Q: The target is a globin from Bradyrhizobium, possibly one domain of the full protein: MLTAEEIVGVKSSFDMVFANATDMTTAFYDRIFELAPEFRPMFPGDMSILKQDFISKLSVLVGSLDQATGLLSGADLLGRNHLRYGVKPEHYPVVGEALLWSLARGLGPHWTDELEQAWRKVYAIIAQRMMGAGASPPQSSIPDASRRM

The starting minibinder is: SPMTKSEKVKALIKKHRDILNRVHAKKANGEDFLTEEEEDEIFEFFDKIAEAMGDPEIKAALAFLLL

Folding the sequences together gives this model.
């Protein structure tokens, strides 16, 4: 759960990086493809639209962090199962590591351990929110428990 | 013989090329919504990638990056 101080730090650091968003998003995707070159065919040849969309989505999510305090509490409770499945910082997907790397690169000396911890929480919320939102089928269509193991 | 994670991912991308192309085309055309069938297909692909990588958070990350 992000503290109020962590939310301020994430928003202020994002504002600093957003001033050079093209450079940040280019570094982010270059890092993904460096770490996981097998992912490159998943993405289009012209990355310009995805880069713009990525920074716009991230801007919306960051801007909503203080408004989502109740959602963050609910997401924390629902997200405990993901933590129990052994998701560890060193096992973050290549996307999470590329995000943190590109932020650290863009912020330079402004990047601190406290800020890294806060942004790791933001990525976890992003991951939880996407999984939670995508897991709401019509209630009458849920088959037996095979999907929830 | 068992495939490596990288080989599994490449095979999954090839198998799901059509839905990937359609999602990319919709985004390039300014269409941010998918049909229910398209959602089922792309999220199934994301599930398979997450399974191949052994990391359930990859599903959410890919949805954020591609959708």
């Amino acid at each position: 759960m992000l503290t109020a101080e962590e939310i301020v730090g994430v928003k202020s650091s994002f504002d600093m990086v957003f001033a050079n968003a093209t450079d940040m998003t280019t570094a982010f995707y270059d890092r993904i493809f460096e770490l996981a070159p097998e992912f490159r065919p998943m993405f289009p040849g012209d990355m310009s639209i995805l880069k713009q969309d990525f920074i716009s989505k991230l801007s919306v999510l960051v801007g909503s962090l203080d408004q989502a305090t109740g959602l963050l509490s609910g997401a924390d409770l629902l997200g405990r199962n993901h933590l129990r499945y052994g998701v560890k910082p060193e096992h973050y997907p290549v996307v999470g590591e590329a995000l943190l790397w590109s932020l650290a690169r863009g912020l330079g000396p402004h990047w601190t351990d406290e800020l890294e911890q806060a942004w790791r929480k933001v990525y976890a919320i992003i991951a939880q929110r996407m999984m939670g939102a995508g897991a709401s089928p019509p209630q009458s269509s849920i088959p037996d428990a095979s999907r929830r193991m | 013989s068992p495939m490596t994670k990288s080989e599994k991912v490449k095979a999954l991308i090839k198998k799901h090329r059509d839905i990937l192309n359609r999602v990319h085309a919709k985004k390039a055309n300014g269409e941010d919504f998918l049909t229910e069938e398209e959602e089922d297909e792309i999220f199934e692909f994301f599930d398979k990638i997450a399974e191949a990588m052994g990391d359930p958070e990859i599903k959410a990350a890919l949805a954020f990056l591609l959708l």

A: Every structure and outcome here is a computed prediction, and none has been checked by experiment.

Q: What does His24Arg do in the binder's first helix?

A: It is predicted to impair binding. Like histidine, arginine hydrogen-bonds to the backbone of target Met42 and packs against Pro44. However, the binder shifts, and its Arg17 loses a hydrogen bond to the backbone of target Pro41. The longer side chain may keep its own contacts at a neighbour's expense.

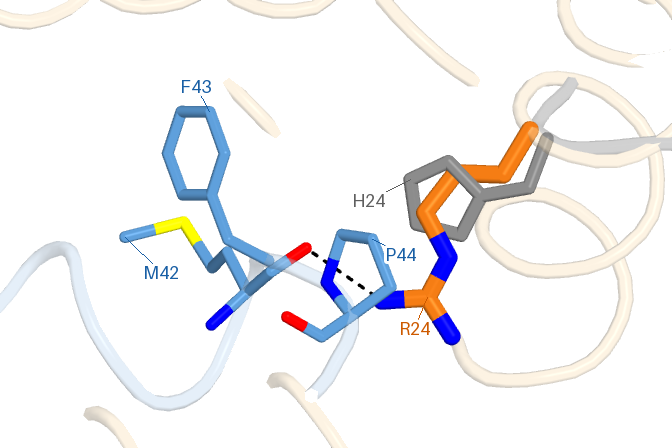
His24Arg by target Met42, Phe43 and Pro44, with the old binder laid onto the new pose (old side chain gray, new one orange, target residues blue). Each close-up shows one of several predicted models, with close polar atoms joined by dashes; the text follows the consensus of the predictions, so the two can differ.

Q: And Ile13Tyr, earlier in that helix?

A: The modelled interface deteriorates. Tyrosine still lies against target Pro41 and Met42, but the binder moves, perhaps to fit the ring. Binder Glu36 gains a salt bridge to target Arg84, and binder Glu39 meets target Tyr85. These apparently do not make up for losing the binder's Arg17 hydrogen bond and its Leu20 contact with target Met42.

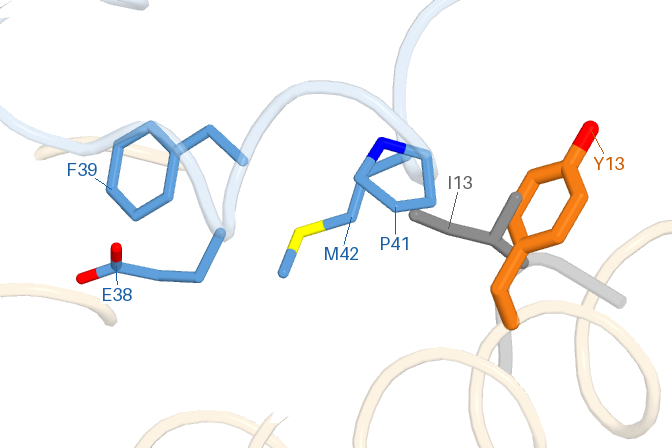
Ile13Tyr beside target Glu38, Phe39, Pro41 and Met42.

Q: How does Leu62Ile fare in the third helix?

A: It is predicted to be tolerated, with no real gain, so the parent stays. Isoleucine keeps leucine's contact with target Met42 and adds Phe39, while binder Leu67 loses its backbone hydrogen bond to target Lys57. Either hydrophobic shape seems to suit this spot.

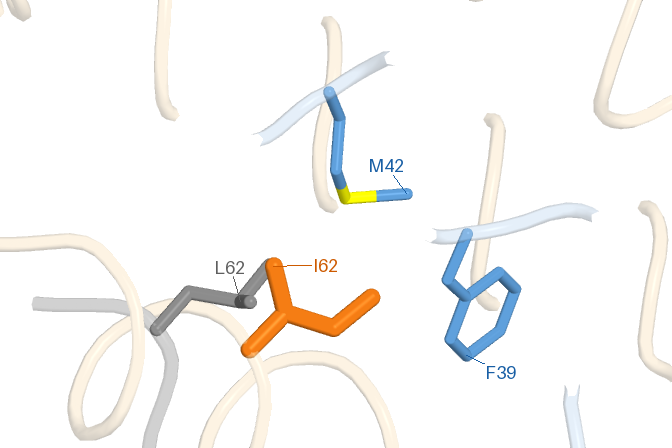
Leu62Ile with target Phe39 and Met42.

Q: What about Phe64Leu, further along?

A: This is predicted to be severely damaging. The parent's phenylalanine rests against target Phe54, Ile126 and Met130, and with leucine the binder has no reliable placement. Hydrophobic character alone seems insufficient, and the site probably needs a broad nonpolar ring.

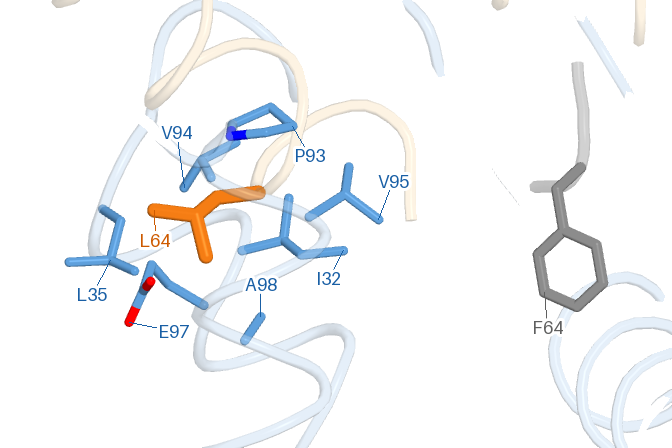
Phe64Leu laid onto the parent's pose, with target residues including Ile32, Leu35, Val94 and Val95.

Q: What happens with Ile13Met/Leu20Thr in the first helix?

A: The modelled interface deteriorates sharply, leaving the binder's position uncertain. In the parent both residues touch target Met42, and binder Ile13 also meets target Pro41. Methionine is more flexible and threonine smaller and more polar, so either could loosen this packing.

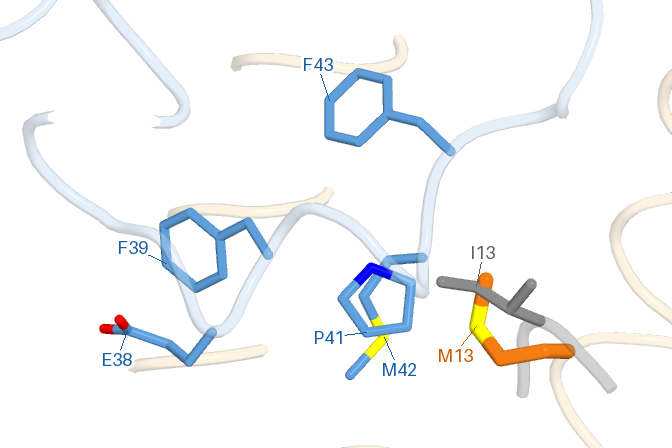
Ile13Met near target Phe39, Pro41, Met42 and Phe43.

Q: And Phe45Met, in the second helix?

A: It is predicted to impair binding greatly. Binder Phe45 sits against target Met42, and methionine yields no dependable complex. The rigid ring may support both that contact and the binder's own helices in a way a flexible chain cannot.

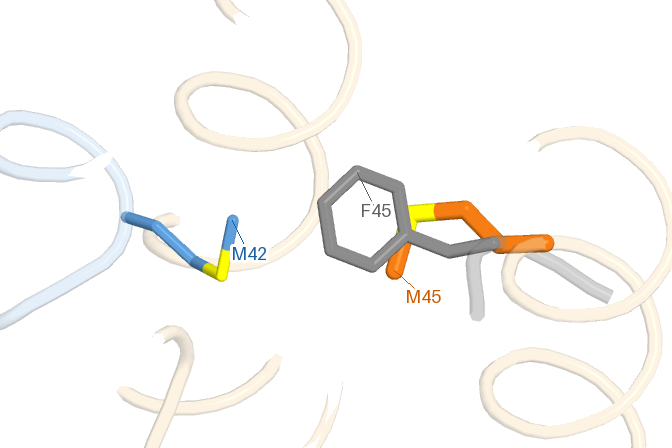
Phe45Met laid onto the parent's pose beside target Met42.

Q: What does Leu20Tyr do by itself?

A: The change is predicted to be highly damaging. Leucine fits against target Met42, whereas the tyrosine design finds no convincing arrangement. With the threonine design in mind, this suggests a need for a medium-sized nonpolar side chain, though threonine came with a second change.

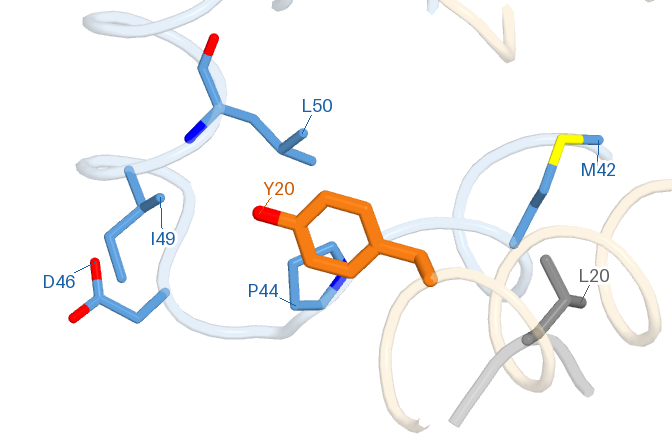
Leu20Tyr laid onto the parent's pose near target Met42, Pro44, Ile49 and Leu50.

Q: How about Val9Ala/Phe64His, spanning the first and third helices?

A: Together they are predicted to impair binding severely, and the model cannot settle on a placement. Binder Val9 only grazes target Glu38 in the parent, while binder Phe64 occupies a hydrophobic site. The smaller, more polar histidine is the likelier cause, given the leucine result there, but alanine's share is unknown.

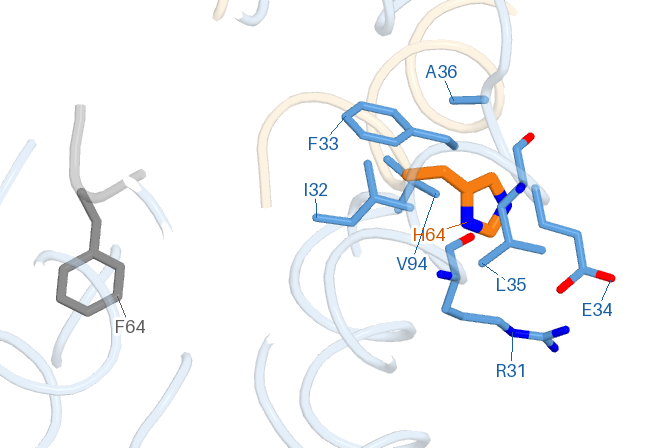
Phe64His laid onto the parent's pose, with target residues including Ile32, Phe33, Leu35 and Val94.

Q: What comes of Leu67Val, at the binder's C-terminus?

A: The modelled interface improves, and this design becomes the parent. Leucine's backbone hydrogen bond to target Lys57 gives way to a glancing contact, while binder Met53 now packs against target Phe39. The local contacts do not explain the gain, though the binder may seat a little differently.

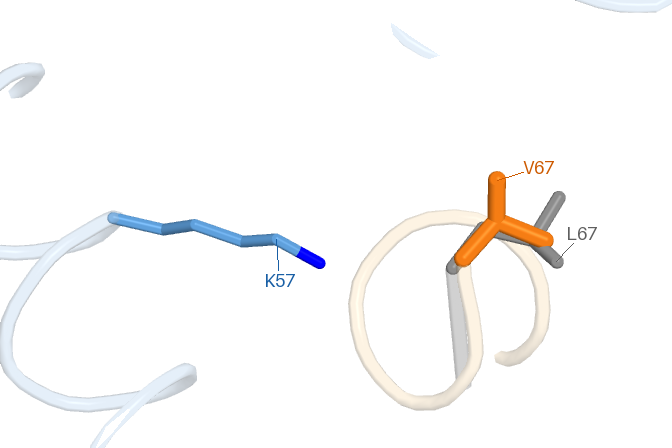
Leu67Val next to target Lys57.

Q: What does Val9Lys do to this parent?

A: It is predicted to be very damaging, with no trustworthy complex emerging. In this parent, binder Val9 nestles against target Glu38 and Phe39. Lysine could in principle pair with the glutamate, but a long, charged chain probably fits poorly where a compact one meets the aromatic ring.

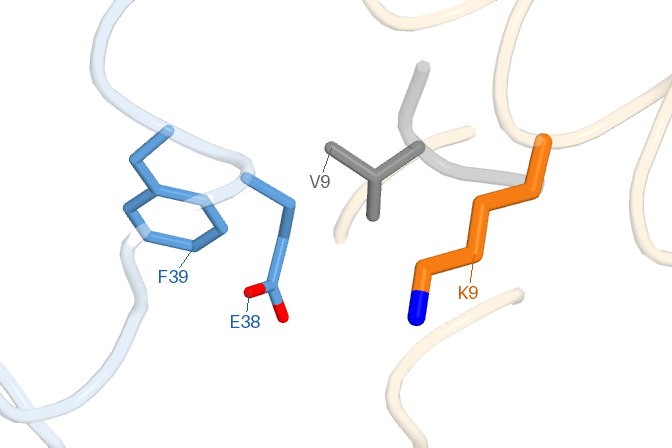
Val9Lys laid onto the parent's pose by target Glu38 and Phe39.

Q: And Ile49Phe, in the binder's second helix?

A: The modelled interface deteriorates drastically. Isoleucine contacts target Phe39 and Met42, and phenylalanine leaves the binder without a well-defined position. Both are hydrophobic, so crowding by the larger ring is a plausible reason.

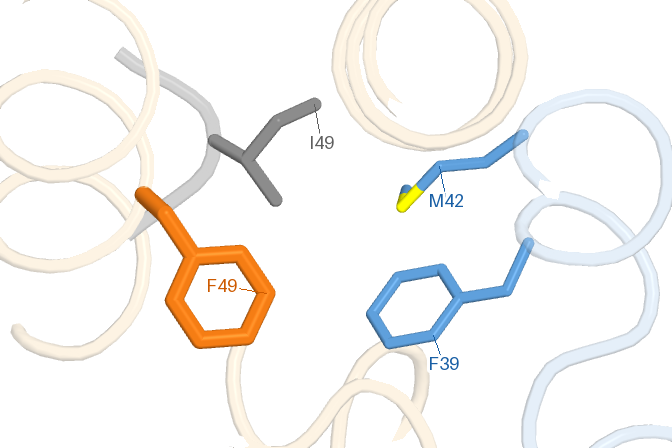
Ile49Phe laid onto the parent's pose against target Phe39 and Met42.

Q: What about Ser6His/Ala28Tyr, at opposite ends of the first helix?

A: The pair is predicted to impair binding. Histidine only brushes target Glu38, where serine packed, and tyrosine stays as marginal to target Ile49 as alanine was. The binder shifts: its Leu62 gains target Phe39, but its Val9 and Ile49 lose that ring, and its Lys10 leaves target Glu38. Added bulk at either end could be responsible.

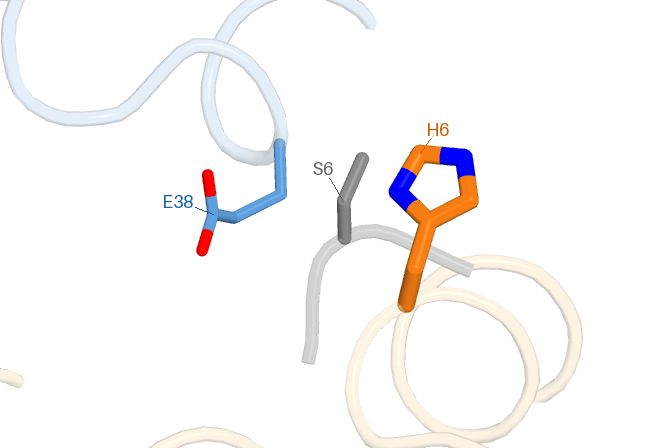
Ser6His beside target Glu38.

Q: How does Lys27Arg/Leu66Lys turn out?

A: It is predicted to be severely damaging, and the placement becomes unreliable. In the first helix, binder Lys27 lies along target Ile49 and Leu50 and forms a salt bridge with Asp53, close to the like-charged Lys57. In the third, binder Leu66 packs against target Met42 and Phe43. Arginine preserves a charge, whereas lysine brings one into a nonpolar patch. That seems the greater disruption, although neither change is tested alone.

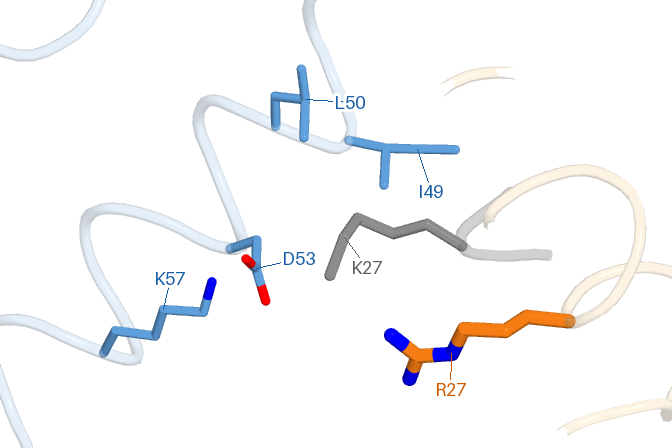
Lys27Arg laid onto the parent's pose among target Ile49, Leu50, Asp53 and Lys57.

Q: And Met53Val/Ala63Arg, in the second and third helices?

A: This combination is predicted to improve binding, and both changes pass into the parent. Valine contacts target Tyr92, where methionine contacted Phe39. Arginine keeps alanine's packing on target Met130 and adds a hydrogen bond to its backbone. That bond may help anchor the helix, but the credit cannot be divided between the changes.

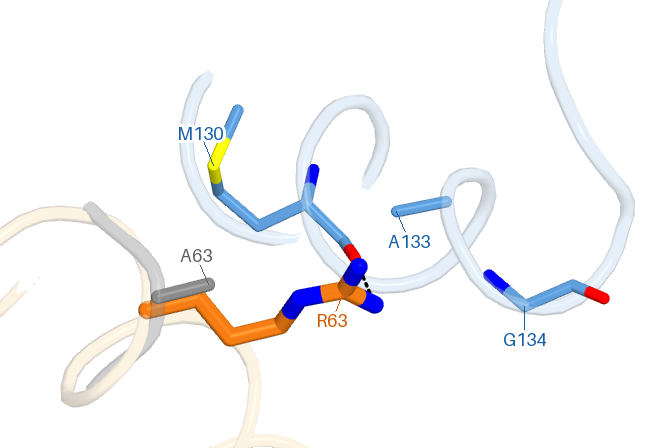
Ala63Arg with target Met130, Ala133 and Gly134.

Q: What is the effect of Leu65Gly, in the third helix?

A: The modelled interface deteriorates badly, with no credible arrangement left. Leucine reaches into a cluster formed by target Phe28, Tyr29, Phe43, Phe54 and Val95. Glycine would leave that hydrophobic space empty and could also loosen the helix.

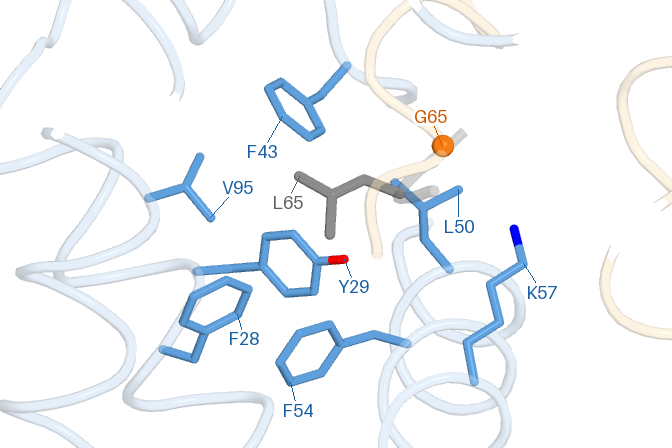
Leu65Gly amid target Phe28, Tyr29, Phe43, Phe54 and Val95.

Q: What about Val9Ile/Arg17Gly in the first helix?

A: The design is predicted to be damaging. Isoleucine retains valine's contacts with target Glu38 and Phe39. Glycine gives up arginine's hydrogen bond to the backbone of target Pro41 and makes no lasting contact. This points toward the glycine, especially as two earlier designs lose the same bond and also fall back, but does not isolate it.

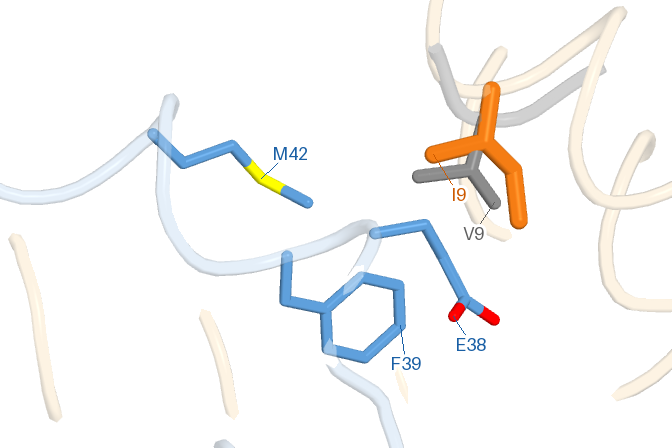
Val9Ile near target Glu38, Phe39 and Met42.

Q: And Leu66Asp/Val67Leu, at the end of the chain?

A: These changes are predicted to impair binding heavily, leaving no clear placement. Position 67, which only skims target Lys57, returns to the leucine that the starting design accommodates. Aspartate is therefore the main suspect, since it puts a charge where binder Leu66 meets target Met42 and Phe43. The earlier lysine design suggests the same aversion.

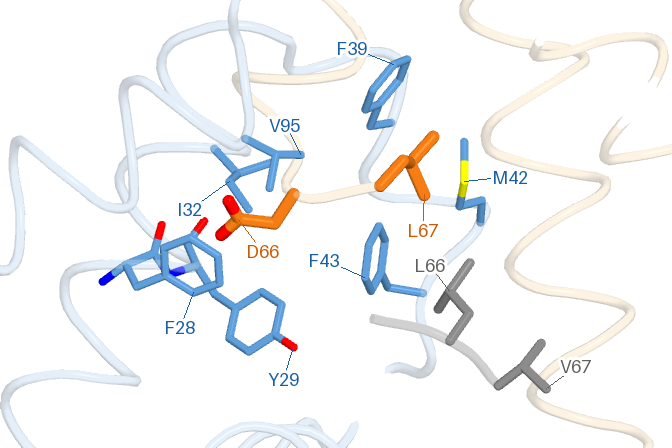
Leu66Asp/Val67Leu laid onto the parent's pose, with target residues including Phe28, Tyr29, Met42 and Phe43.

Q: What does Ala60Gly do in the third helix?

A: It is predicted to be advantageous and is carried forward. Alanine packs against target Ala127, Met130 and Met131, while glycine only lightly touches these and Ile126. Meanwhile binder Ala61 gains a contact with target Tyr123, and binder Phe64 with target Leu58. Removing the methyl group may let the helix settle more snugly.

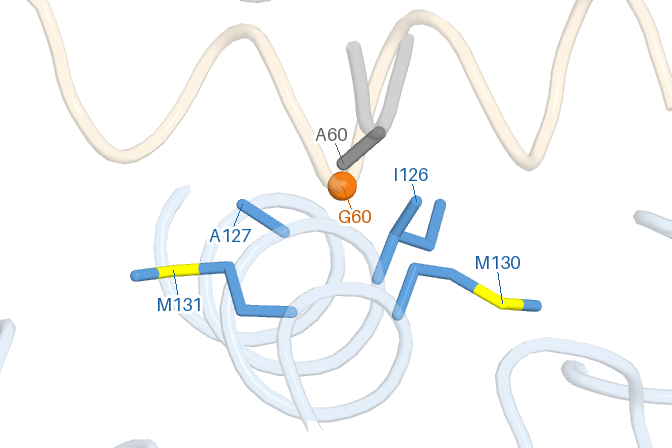
Ala60Gly beside target Ile126, Ala127, Met130 and Met131.

Q: And Ala61Ile, next door?

A: The modelled interface holds about level, so the parent is kept. Isoleucine retains alanine's contacts with target Val95 and Tyr123 and adds Ile126 and Ala127, while binder Asp55 meets target Tyr92. There appears to be room here, but filling it brings no clear predicted benefit.

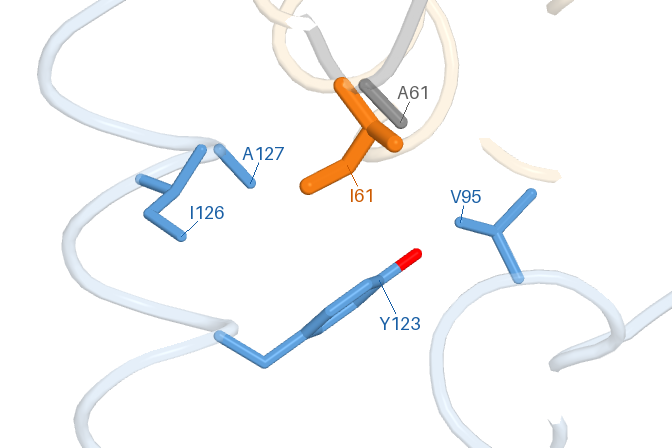
Ala61Ile with target Val95, Tyr123, Ile126 and Ala127.

Q: Which design is best overall?

A: The one carrying Met53Val/Ala60Gly/Ala63Arg/Leu67Val, which is predicted to improve binding greatly over the start. Its interface is confidently modelled, with binder Val53 now against target Phe39.

Its sequence is: SPMTKSEKVKALIKKHRDILNRVHAKKANGEDFLTEEEEDEIFEFFDKIAEAVGDPEIKGALRFLLV

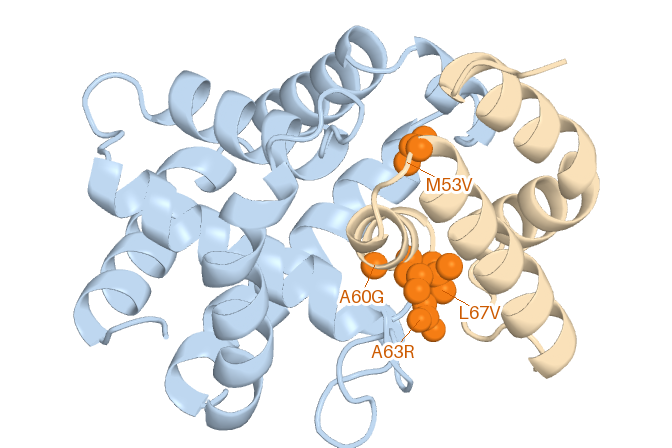
The final complex, with the target pale blue, the binder pale orange and side chains that differ from the start as orange spheres.

Q: What does this target want from a binder?

A: The predictions favor a closely fitted hydrophobic core on the third helix. Binder Phe64 supplies a large nonpolar ring for target Phe54, Leu58, Ile126 and Met130. Binder Leu65 fills the aromatic cluster around target Phe28 and Tyr29, and binder Leu66 covers target Met42 and Phe43.

They also favor surrounding target Met42 with binder Ile13, Leu20, Phe45, Ile49 and either leucine or isoleucine at 62, with a compact nonpolar residue at 9 beside target Phe39. Around this core, the best model has binder Arg17, His24 and Arg63 hydrogen-bonding to the target's backbone, and binder Lys27 pairing with target Asp53. Smaller residues are favored at binder positions 60 and 67, while 61 accepts alanine or isoleucine.

The predictions argue against aromatic rings at binder positions 13, 20 and 49, against shrinking 45, 64 or 65, and against a charge at 9 or, less certainly, 66. They also disfavor changes that cost binder Arg17 its hydrogen bond, even when new contacts form elsewhere.